Researcher: The target is a KaiC-like domain-containing protein from a Desulfurococcaceae archaeon: MRVISDLRELMEVVYGRDVVLVVISRTGVPEARVLQKTLRRIEEKSRGLVTTVMFLSEELKNDTVTISLFFKGVEVVRQDGIFGNEKKDYEALKWTISSVLNSRGVETPF

The starting binder is an antibody Fv: VH: QVQLVESGAEVKKPGSSVKVSCKASGGTFSRLVISWVRQAPGRGLEWMGRFIPLLELKNYAQNFPGRVTITADKSTSTVYMELRSLTSDDTAVYYCARVSDYGGLDVWGQGTMVTVSS VL: AIRMTQSPSTLSASVGDRVTITCRASQTIKNDLAWYQQKPGKAPKLLIYDASKLQSGVPSRFSGSGSGTEFTLTISSLQPDDFATYYCQQYYDRKQLTFGQGTRLEIK

This is the structural model for those sequences.
Amino acid sequence: MRVISDLRELMEVVYGRDVVLVVISRTGVPEARVLQKTLRRIEEKSRGLVTTVMFLSEELKNDTVTISLFFKGVEVVRQDGIFGNEKKDYEALKWTISSVLNSRGVETPF
Amino acid sequence: QVQLVESGAEVKKPGSSVKVSCKASGGTFSRLVISWVRQAPGRGLEWMGRFIPLLELKNYAQNFPGRVTITADKSTSTVYMELRSLTSDDTAVYYCARVSDYGGLDVWGQGTMVTVSS
Amino acid sequence: AIRMTQSPSTLSASVGDRVTITCRASQTIKNDLAWYQQKPGKAPKLLIYDASKLQSGVPSRFSGSGSGTEFTLTISSLQPDDFATYYCQQYYDRKQLTFGQGTRLEIK
Repeated sequence: MRVISDLRELMEVVYGRDVVLVVISRTGVPEARVLQKTLRRIEEKSRGLVTTVMFLSEELKNDTVTISLFFKGVEVVRQDGIFGNEKKDYEALKWTISSVLNSRGVETPF
Repeated sequence: QVQLVESGAEVKKPGSSVKVSCKASGGTFSRLVISWVRQAPGRGLEWMGRFIPLLELKNYAQNFPGRVTITADKSTSTVYMELRSLTSDDTAVYYCARVSDYGGLDVWGQGTMVTVSS
Repeated sequence: AIRMTQSPSTLSASVGDRVTITCRASQTIKNDLAWYQQKPGKAPKLLIYDASKLQSGVPSRFSGSGSGTEFTLTISSLQPDDFATYYCQQYYDRKQLTFGQGTRLEIK
């Protein structure tokens, strides 16, 4: 999992990897802290297929957490909010990632 | 069904700028990824840059260093491309096109002819 | 930037012919390649994406093949509507997309 706050660095990751999961949040949001463990687990269980990013934006005016999946540099999924439970959030994101990648002919190790 | 409608033809003097609009309908603008592509008369296609609505991310082709700005207006579902410091070599048709989820350009505007002459 | 080279530059053929157009990349682009058709005065039309996948609404006489650096577009039985210019495009380098120079398919 990478922690990024610079848009240029974010774009380097999104364009440099085939599968990137990005969480967008303000610093200190409780939902974002819950997701840190979830993101590390996703990256590990995908055996490096999925690169995960926590993007901390100081320009956000609210505590909404946005989760975006990028495939080959294109945003293909966007989700606002989470369950707030590590196991449920992991299983939900795993299902979403697997569904999207399988529909594009990419096998997932989950 | 996404449809893209571009602004009308323009005639410009060297050294000026042009701003072409691309109005989208029939889709969700917050998910609409737009590329700009140009074609000089009798020539091939040249990618200029891309707009991604998430965080208003942009990337620009290296062959237009510092000359291209892509912006958007969510309230009108419109993406804009501005090309500065025009020369006669910039005479071309300028297309906007949707980037599909698979990476290809699957919906195109009708094109905007920009003529640069003294 | 990844250079995309098409051959031939111009191709003359008759209705019913099998036509093949080649696209070569200066480095591997895996399967991140699209084919477009363009008629005079019109915007390009996407035919093939991911090197071999047919875009919705495109006739099945169009097919794509190849991976890495060598790619082909094939029209199995040329129709009058197929006389146009064809472009390949790589999107492997997501920061600098490039097109081939085009192949003009003309009636013989």

Where does it sit?

Modeller: Across a helix bearing Leu7, Glu12 and Tyr15, strands bearing Ile24, Phe55, Phe70 and Val74 through Arg78, loop residues Asp18 and Lys72, and helical Arg104. Every structure and binding effect here is computed, not measured. Numbering is sequential along each chain. Antibody residues are marked heavy or light, and the rest are the target's. The reference is the best design so far.

Researcher: Heavy Leu55, in CDR-H2, rests against Leu7, Ile24 and Phe55. Should I expect L55T to boost binding?

Modeller: No, expect a steep decline. The variant has no reliably placed complex. Threonine is shorter and more polar, so it probably cannot fill this hydrophobic patch.

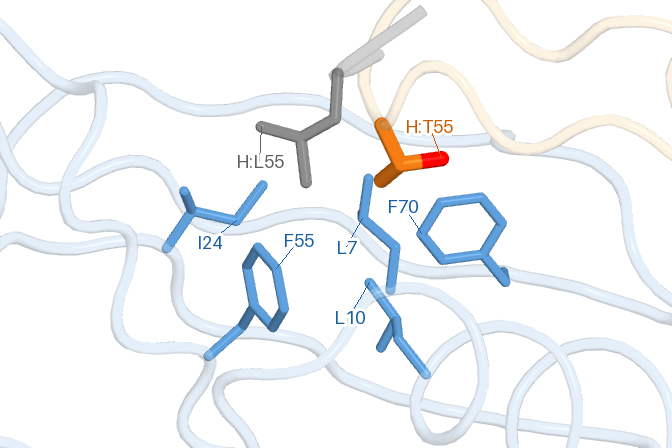
Heavy L55T near Leu7, Ile24 and Phe55, with the old side chain gray, the new one orange and target residues blue. Here and below, any dashes link polar atoms that lie close in one sampled model; the text counts only contacts that most of the models share.

Researcher: Light Asp32, in CDR-L1, forms a salt bridge with Lys72. Does D32N retain, exceed or fall short of the reference's binding?

Modeller: It is predicted to fall far short, with the binding geometry uncertain. Asparagine is similar in size but neutral, which suggests the negative charge is what counts.

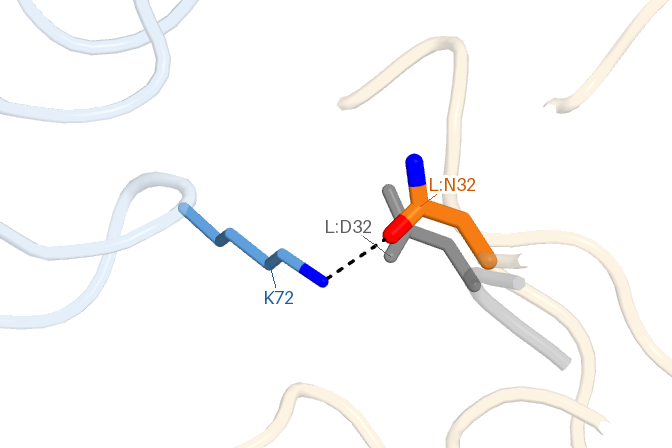
Light D32N beside Lys72.

Researcher: Light Arg94, in CDR-L3, pairs with Asp18 and touches Tyr15 and Lys72. How does binding shift, if at all, with R94D?

Modeller: Sharply downward in the prediction, and no dependable pose emerges. Aspartate presumably repels Asp18 and lacks arginine's reach.

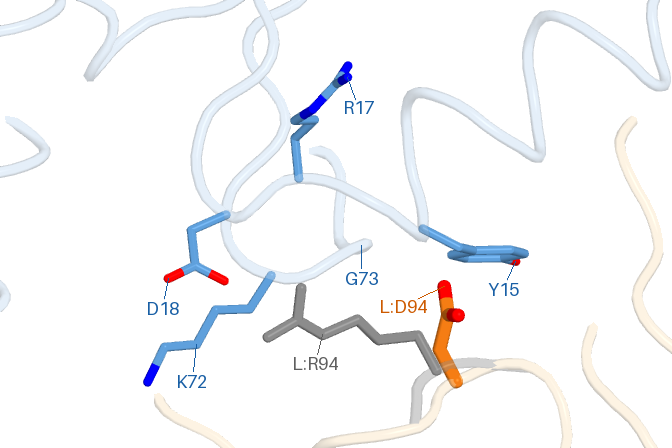
Light R94D, overlaid on the reference pose, near Tyr15, Asp18 and Lys72.

Researcher: Heavy Val33, in CDR-H1, has no consistent target contact. What does V33H do to affinity?

Modeller: It raises predicted affinity, so this becomes the reference. The larger histidine reaches Val74, plausibly filling a gap. Elsewhere, heavy Arg31 gains a hydrogen bond to the Glu75 backbone but sits close to the like-charged Arg78, and heavy Asp101 loses its salt bridge with Arg104.

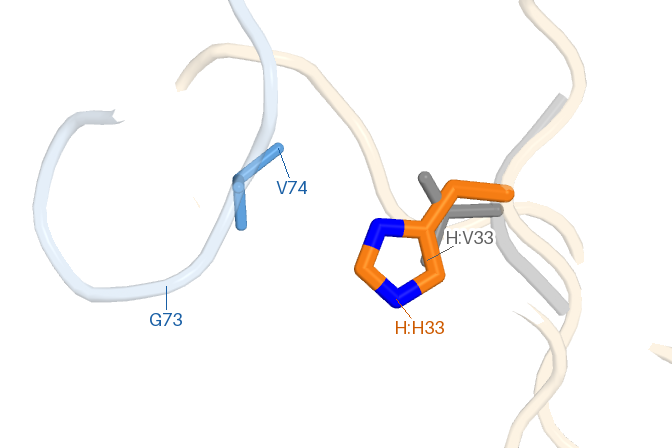
Heavy V33H beside Gly73 and Val74.

Researcher: Heavy Val99, in CDR-H3, only grazes Val74. Relative to the reference, would V99G raise or lower binding?

Modeller: Lower it, most likely. Glycine makes no lasting contact, and heavy Arg31 loses its bond to Glu75. Removing the side chain may loosen the loop.

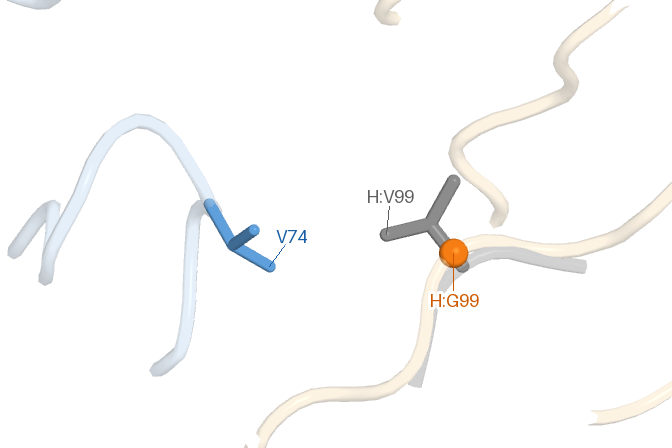
Heavy V99G near Val74.

Researcher: Light Lys95, in CDR-L3, makes a salt bridge with Glu12 and leans on Tyr15. Should I expect K95P to boost binding?

Modeller: No, expect a large decline. Proline still touches Tyr15 but cannot pair with Glu12. It also constrains the backbone, so both charge and loop shape could contribute.

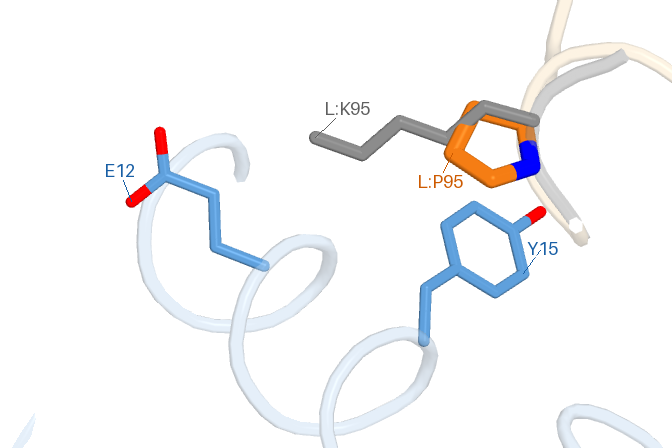
Light K95P with Glu12 and Tyr15.

Researcher: Heavy Leu55 still meets Leu7, Ile24 and Phe55. Does L55W retain, exceed or fall short of the reference's binding?

Modeller: It falls far short in the model. Tryptophan keeps only Ile24, and neighbouring heavy Leu57 loses touch with Leu7. Taken with threonine, this suggests the patch needs leucine's size and shape as well as its hydrophobicity.

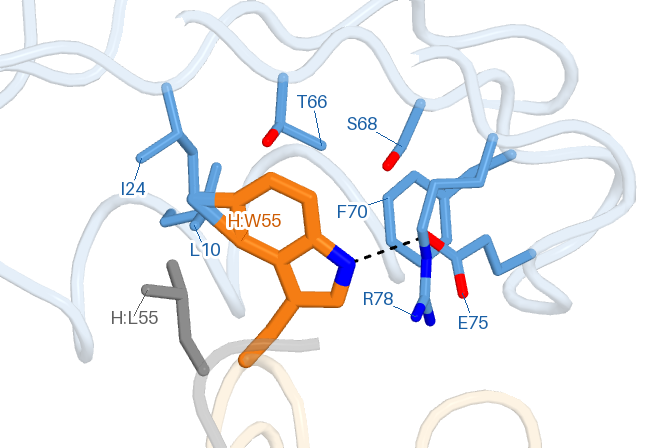
Heavy L55W near Ile24, Phe70 and Arg78.

Researcher: Heavy Ser100, in CDR-H3, just brushes Val74. How does binding shift with S100M?

Modeller: Downward, by the prediction. Methionine also only brushes Val74. Heavy Asp101 regains its salt bridge, while heavy Arg31 trades backbone bonds at Glu75 and Val76 for one at Arg78. These mixed changes don't clearly explain the decline.

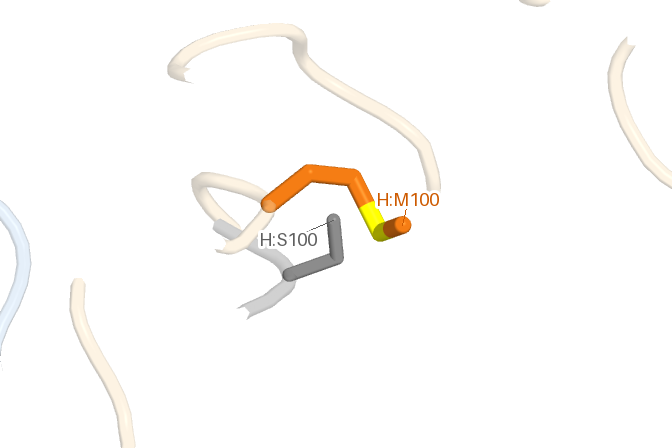
Heavy S100M, with no target residue close enough to draw.

Researcher: Heavy Ser30, in CDR-H1, has a backbone hydrogen bond to Arg78. What does S30Y do to affinity?

Modeller: It leaves predicted affinity about the same, and serine stays. Tyrosine lies against Glu75, Val77 and Arg78, and heavy His33 bonds to the Glu75 backbone. Heavy Arg31 loses contacts with Glu75 and Arg78, so gains and losses may cancel.

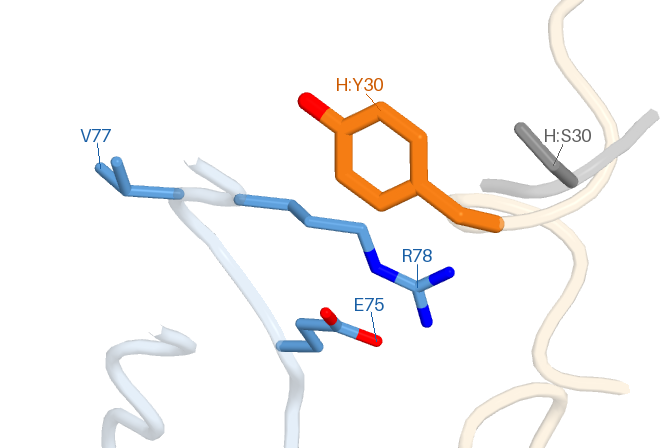
Heavy S30Y with Glu75, Val77 and Arg78.

Researcher: From that same heavy Ser30, bonded to Arg78, would S30W raise or lower binding?

Modeller: Raise it, most likely, and the reference now carries heavy V33H+S30W. Tryptophan spans Glu75, Val76, Val77 and Arg78, and heavy Asp101 pairs with Arg104 again. Heavy Arg31 loses its backbone bonds but also its closeness to Arg78's charge. The broader ring probably covers this strand better than tyrosine does.

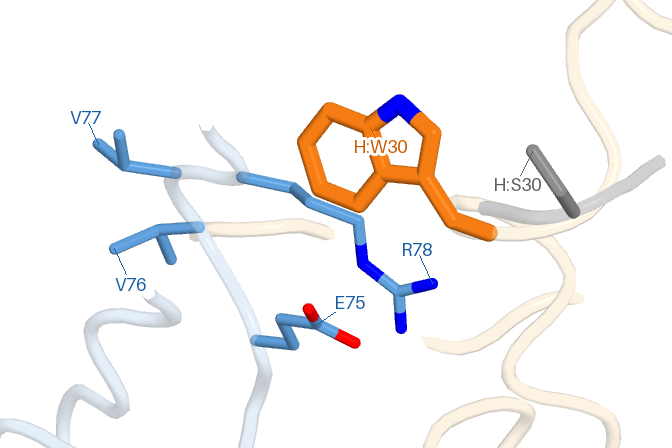
Heavy S30W with Glu75 through Arg78.

Researcher: Light Arg94 now bonds to the Tyr15 and Arg17 backbones, besides pairing with Asp18 and touching Lys72. Should I expect R94E to boost binding?

Modeller: No, expect a severe decline, with no trustworthy pose. Glutamate is longer than aspartate yet also fares badly. Either acid would face Asp18 with a like charge and could not donate arginine's side-chain hydrogen bonds.

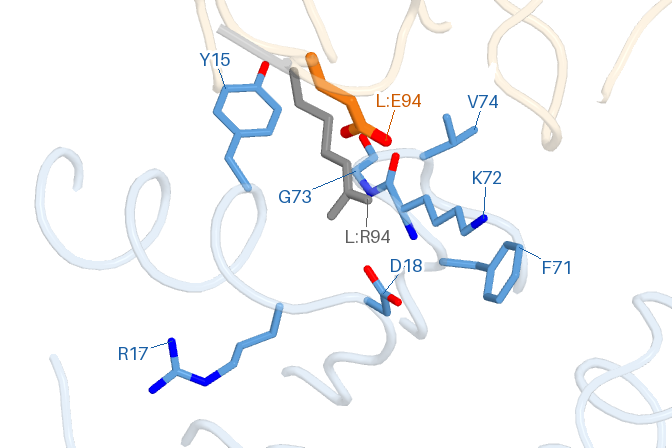
Light R94E, overlaid on the reference pose, near Tyr15, Arg17 and Asp18.

Researcher: Heavy Arg50, in CDR-H2, lies against Tyr15. Does R50S retain, exceed or fall short of the reference's binding?

Modeller: It is expected to fall far short. Serine makes no stable contact, and heavy Ile52 loses Phe70. The long arginine seems both to cover the tyrosine ring and to support nearby packing.

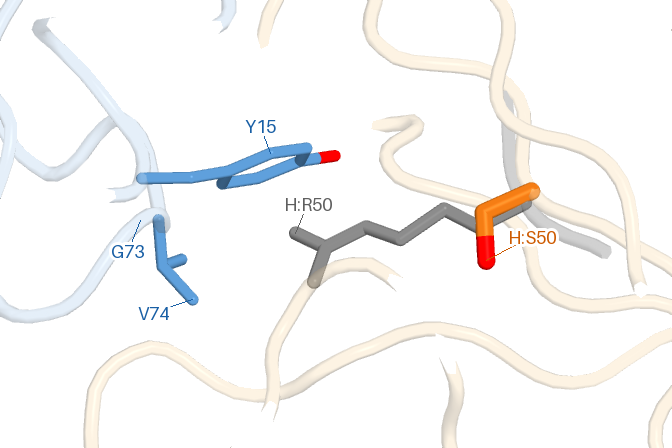
Heavy R50S near Tyr15, Gly73 and Val74.

Researcher: Heavy Ile52, in CDR-H2, contacts Met11, Tyr15 and Phe70. How does binding shift with I52T?

Modeller: The prediction shifts upward, and this edit joins the reference. Threonine keeps Phe70 and hydrogen-bonds to Tyr15, while light Lys95 settles against Glu12. A small branched side chain with a hydroxyl apparently suits the spot, despite losing Met11 and light Arg94's bond to the Tyr15 backbone.

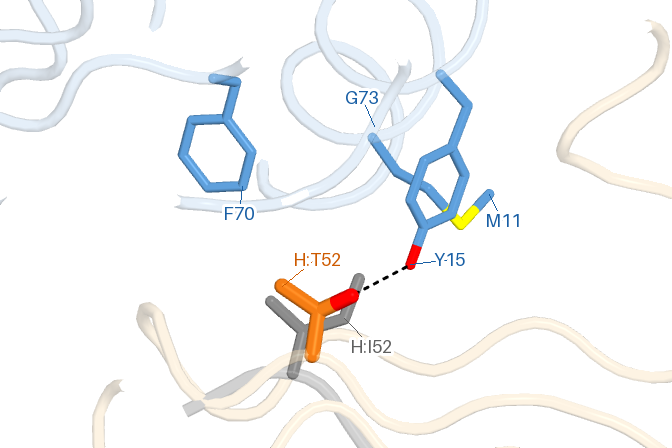
Heavy I52T with Met11, Tyr15 and Phe70.

Researcher: Heavy Val99 still has only marginal contact with Val74. What does V99I do to affinity?

Modeller: It leaves predicted affinity essentially alone, so valine stays. Isoleucine hardly reaches Val74 either. Given the glycine result, a branched side chain here may mainly support the loop.

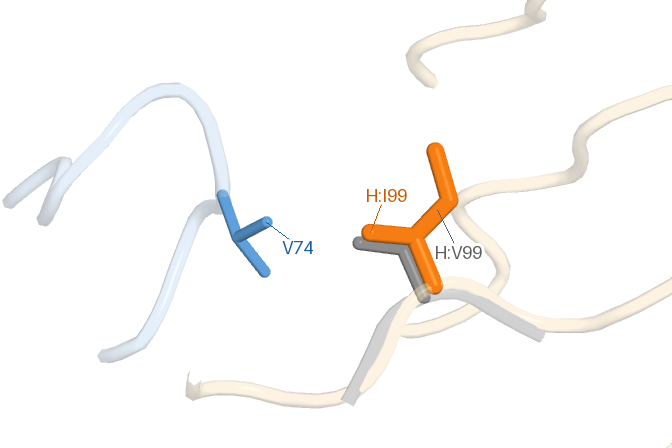
Heavy V99I near Val74.

Researcher: Heavy Trp30 covers Glu75 through Arg78. Relative to the reference, would W30S raise or lower binding?

Modeller: Lower it, most likely. Serine touches only Arg78, with no contact changes elsewhere. That supports the idea that tryptophan's own coverage of the strand provides the benefit.

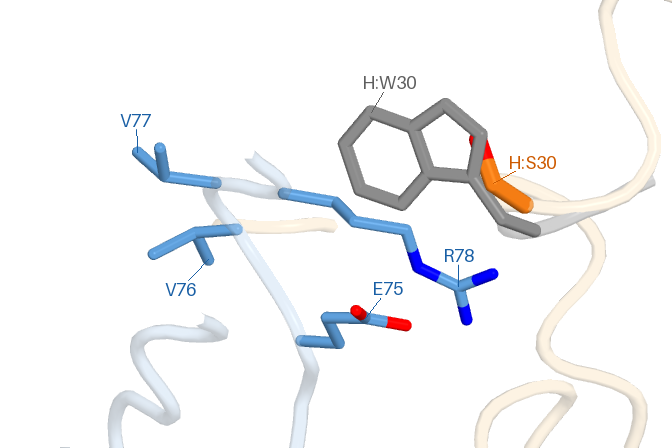
Heavy W30S with Glu75 through Arg78.

Researcher: Heavy Tyr102, in CDR-H3, rests on Arg104. Should I expect Y102N to boost binding?

Modeller: No, expect little change, and the reference keeps tyrosine. Asparagine scarcely meets Arg104, so the ring's contact probably contributes little.

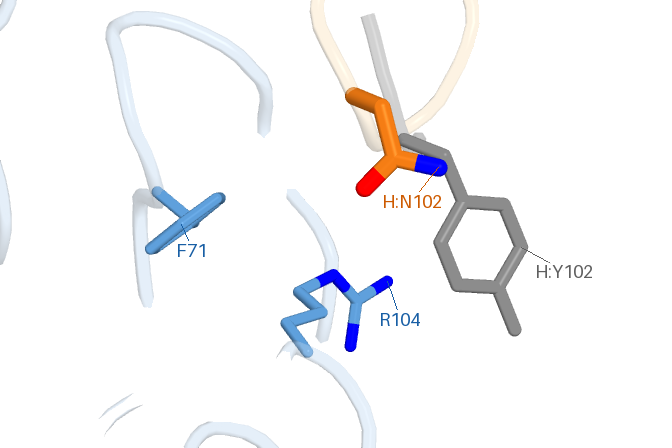
Heavy Y102N near Phe71 and Arg104.

Researcher: Heavy His33 now touches Val74 and Glu75 and bonds to the Glu75 backbone. Does H33F retain, exceed or fall short of the reference's binding?

Modeller: It falls far short in the prediction. Phenylalanine touches Phe70, Val74 and Glu75 but cannot make that hydrogen bond, and heavy Arg50 loses Tyr15. Histidine's compact, polar ring probably fits where a larger, nonpolar one disturbs its neighbours.

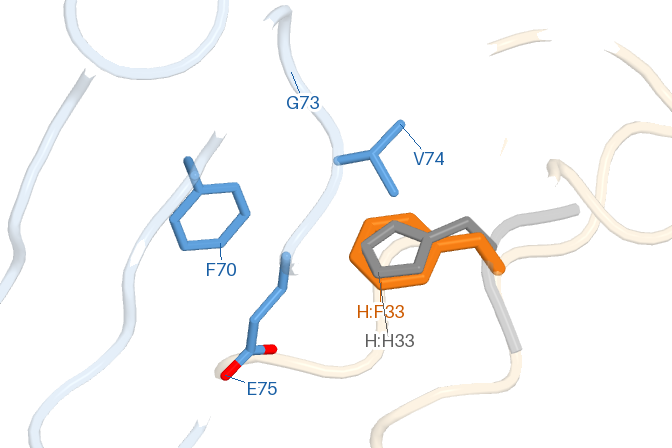
Heavy H33F with Phe70, Val74 and Glu75.

Researcher: Light Asp32 still pairs with Lys72. How does binding shift with D32E?

Modeller: It is not predicted to shift appreciably, and aspartate stays. Glutamate keeps the salt bridge and lies against Lys72, but approaches the negative Asp18. Set beside asparagine, this suggests charge matters more than length.

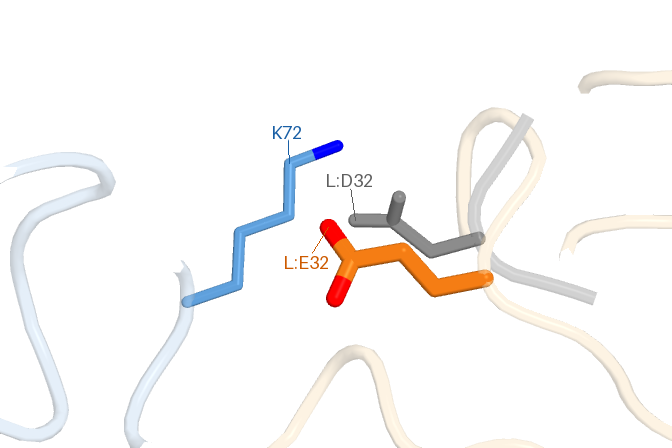
Light D32E beside Lys72.

Researcher: Which design comes out best overall?

Modeller: The one carrying heavy S30W+V33H+I52T, which has a confidently modelled interface and is predicted to bind far better than the start: VH: QVQLVESGAEVKKPGSSVKVSCKASGGTFWRLHISWVRQAPGRGLEWMGRFTPLLELKNYAQNFPGRVTITADKSTSTVYMELRSLTSDDTAVYYCARVSDYGGLDVWGQGTMVTVSS VL: AIRMTQSPSTLSASVGDRVTITCRASQTIKNDLAWYQQKPGKAPKLLIYDASKLQSGVPSRFSGSGSGTEFTLTISSLQPDDFATYYCQQYYDRKQLTFGQGTRLEIK

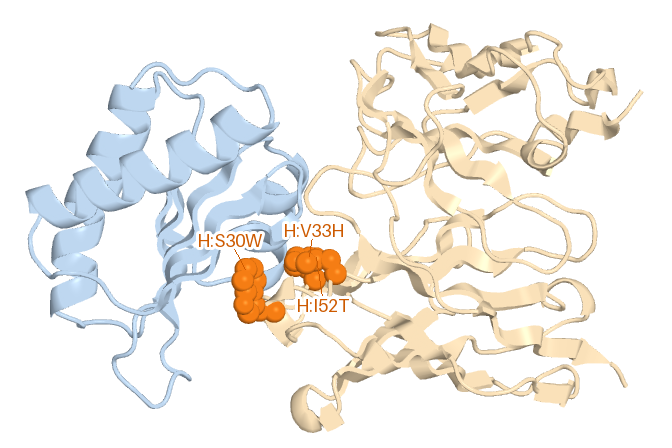
The whole final complex, with the target pale blue, the binder pale orange and side chains that differ from the start as orange spheres.

Researcher: What does this target want from a binder?

Modeller: The predictions favor leucine at heavy 55 for the hydrophobic patch of Leu7, Ile24 and Phe55. Along the strand from Val74 to Arg78, they favor a broad tryptophan at heavy 30 and a hydrogen-bonding histidine at heavy 33. Around Tyr15, they favor a long arginine at heavy 50 and threonine's hydroxyl at heavy 52.

On the light chain they favor complementary charges: an acid at 32 for Lys72, arginine at 94 for Asp18 and lysine at 95 for Glu12. Heavy CDR-H3 seems to contribute less directly, tolerating isoleucine at 99 and asparagine at 102, though not glycine at 99 or methionine at 100.

They argue against removing or reversing those light-chain charges, shortening heavy Arg50, putting threonine or tryptophan at heavy 55, and replacing heavy His33 with a nonpolar ring.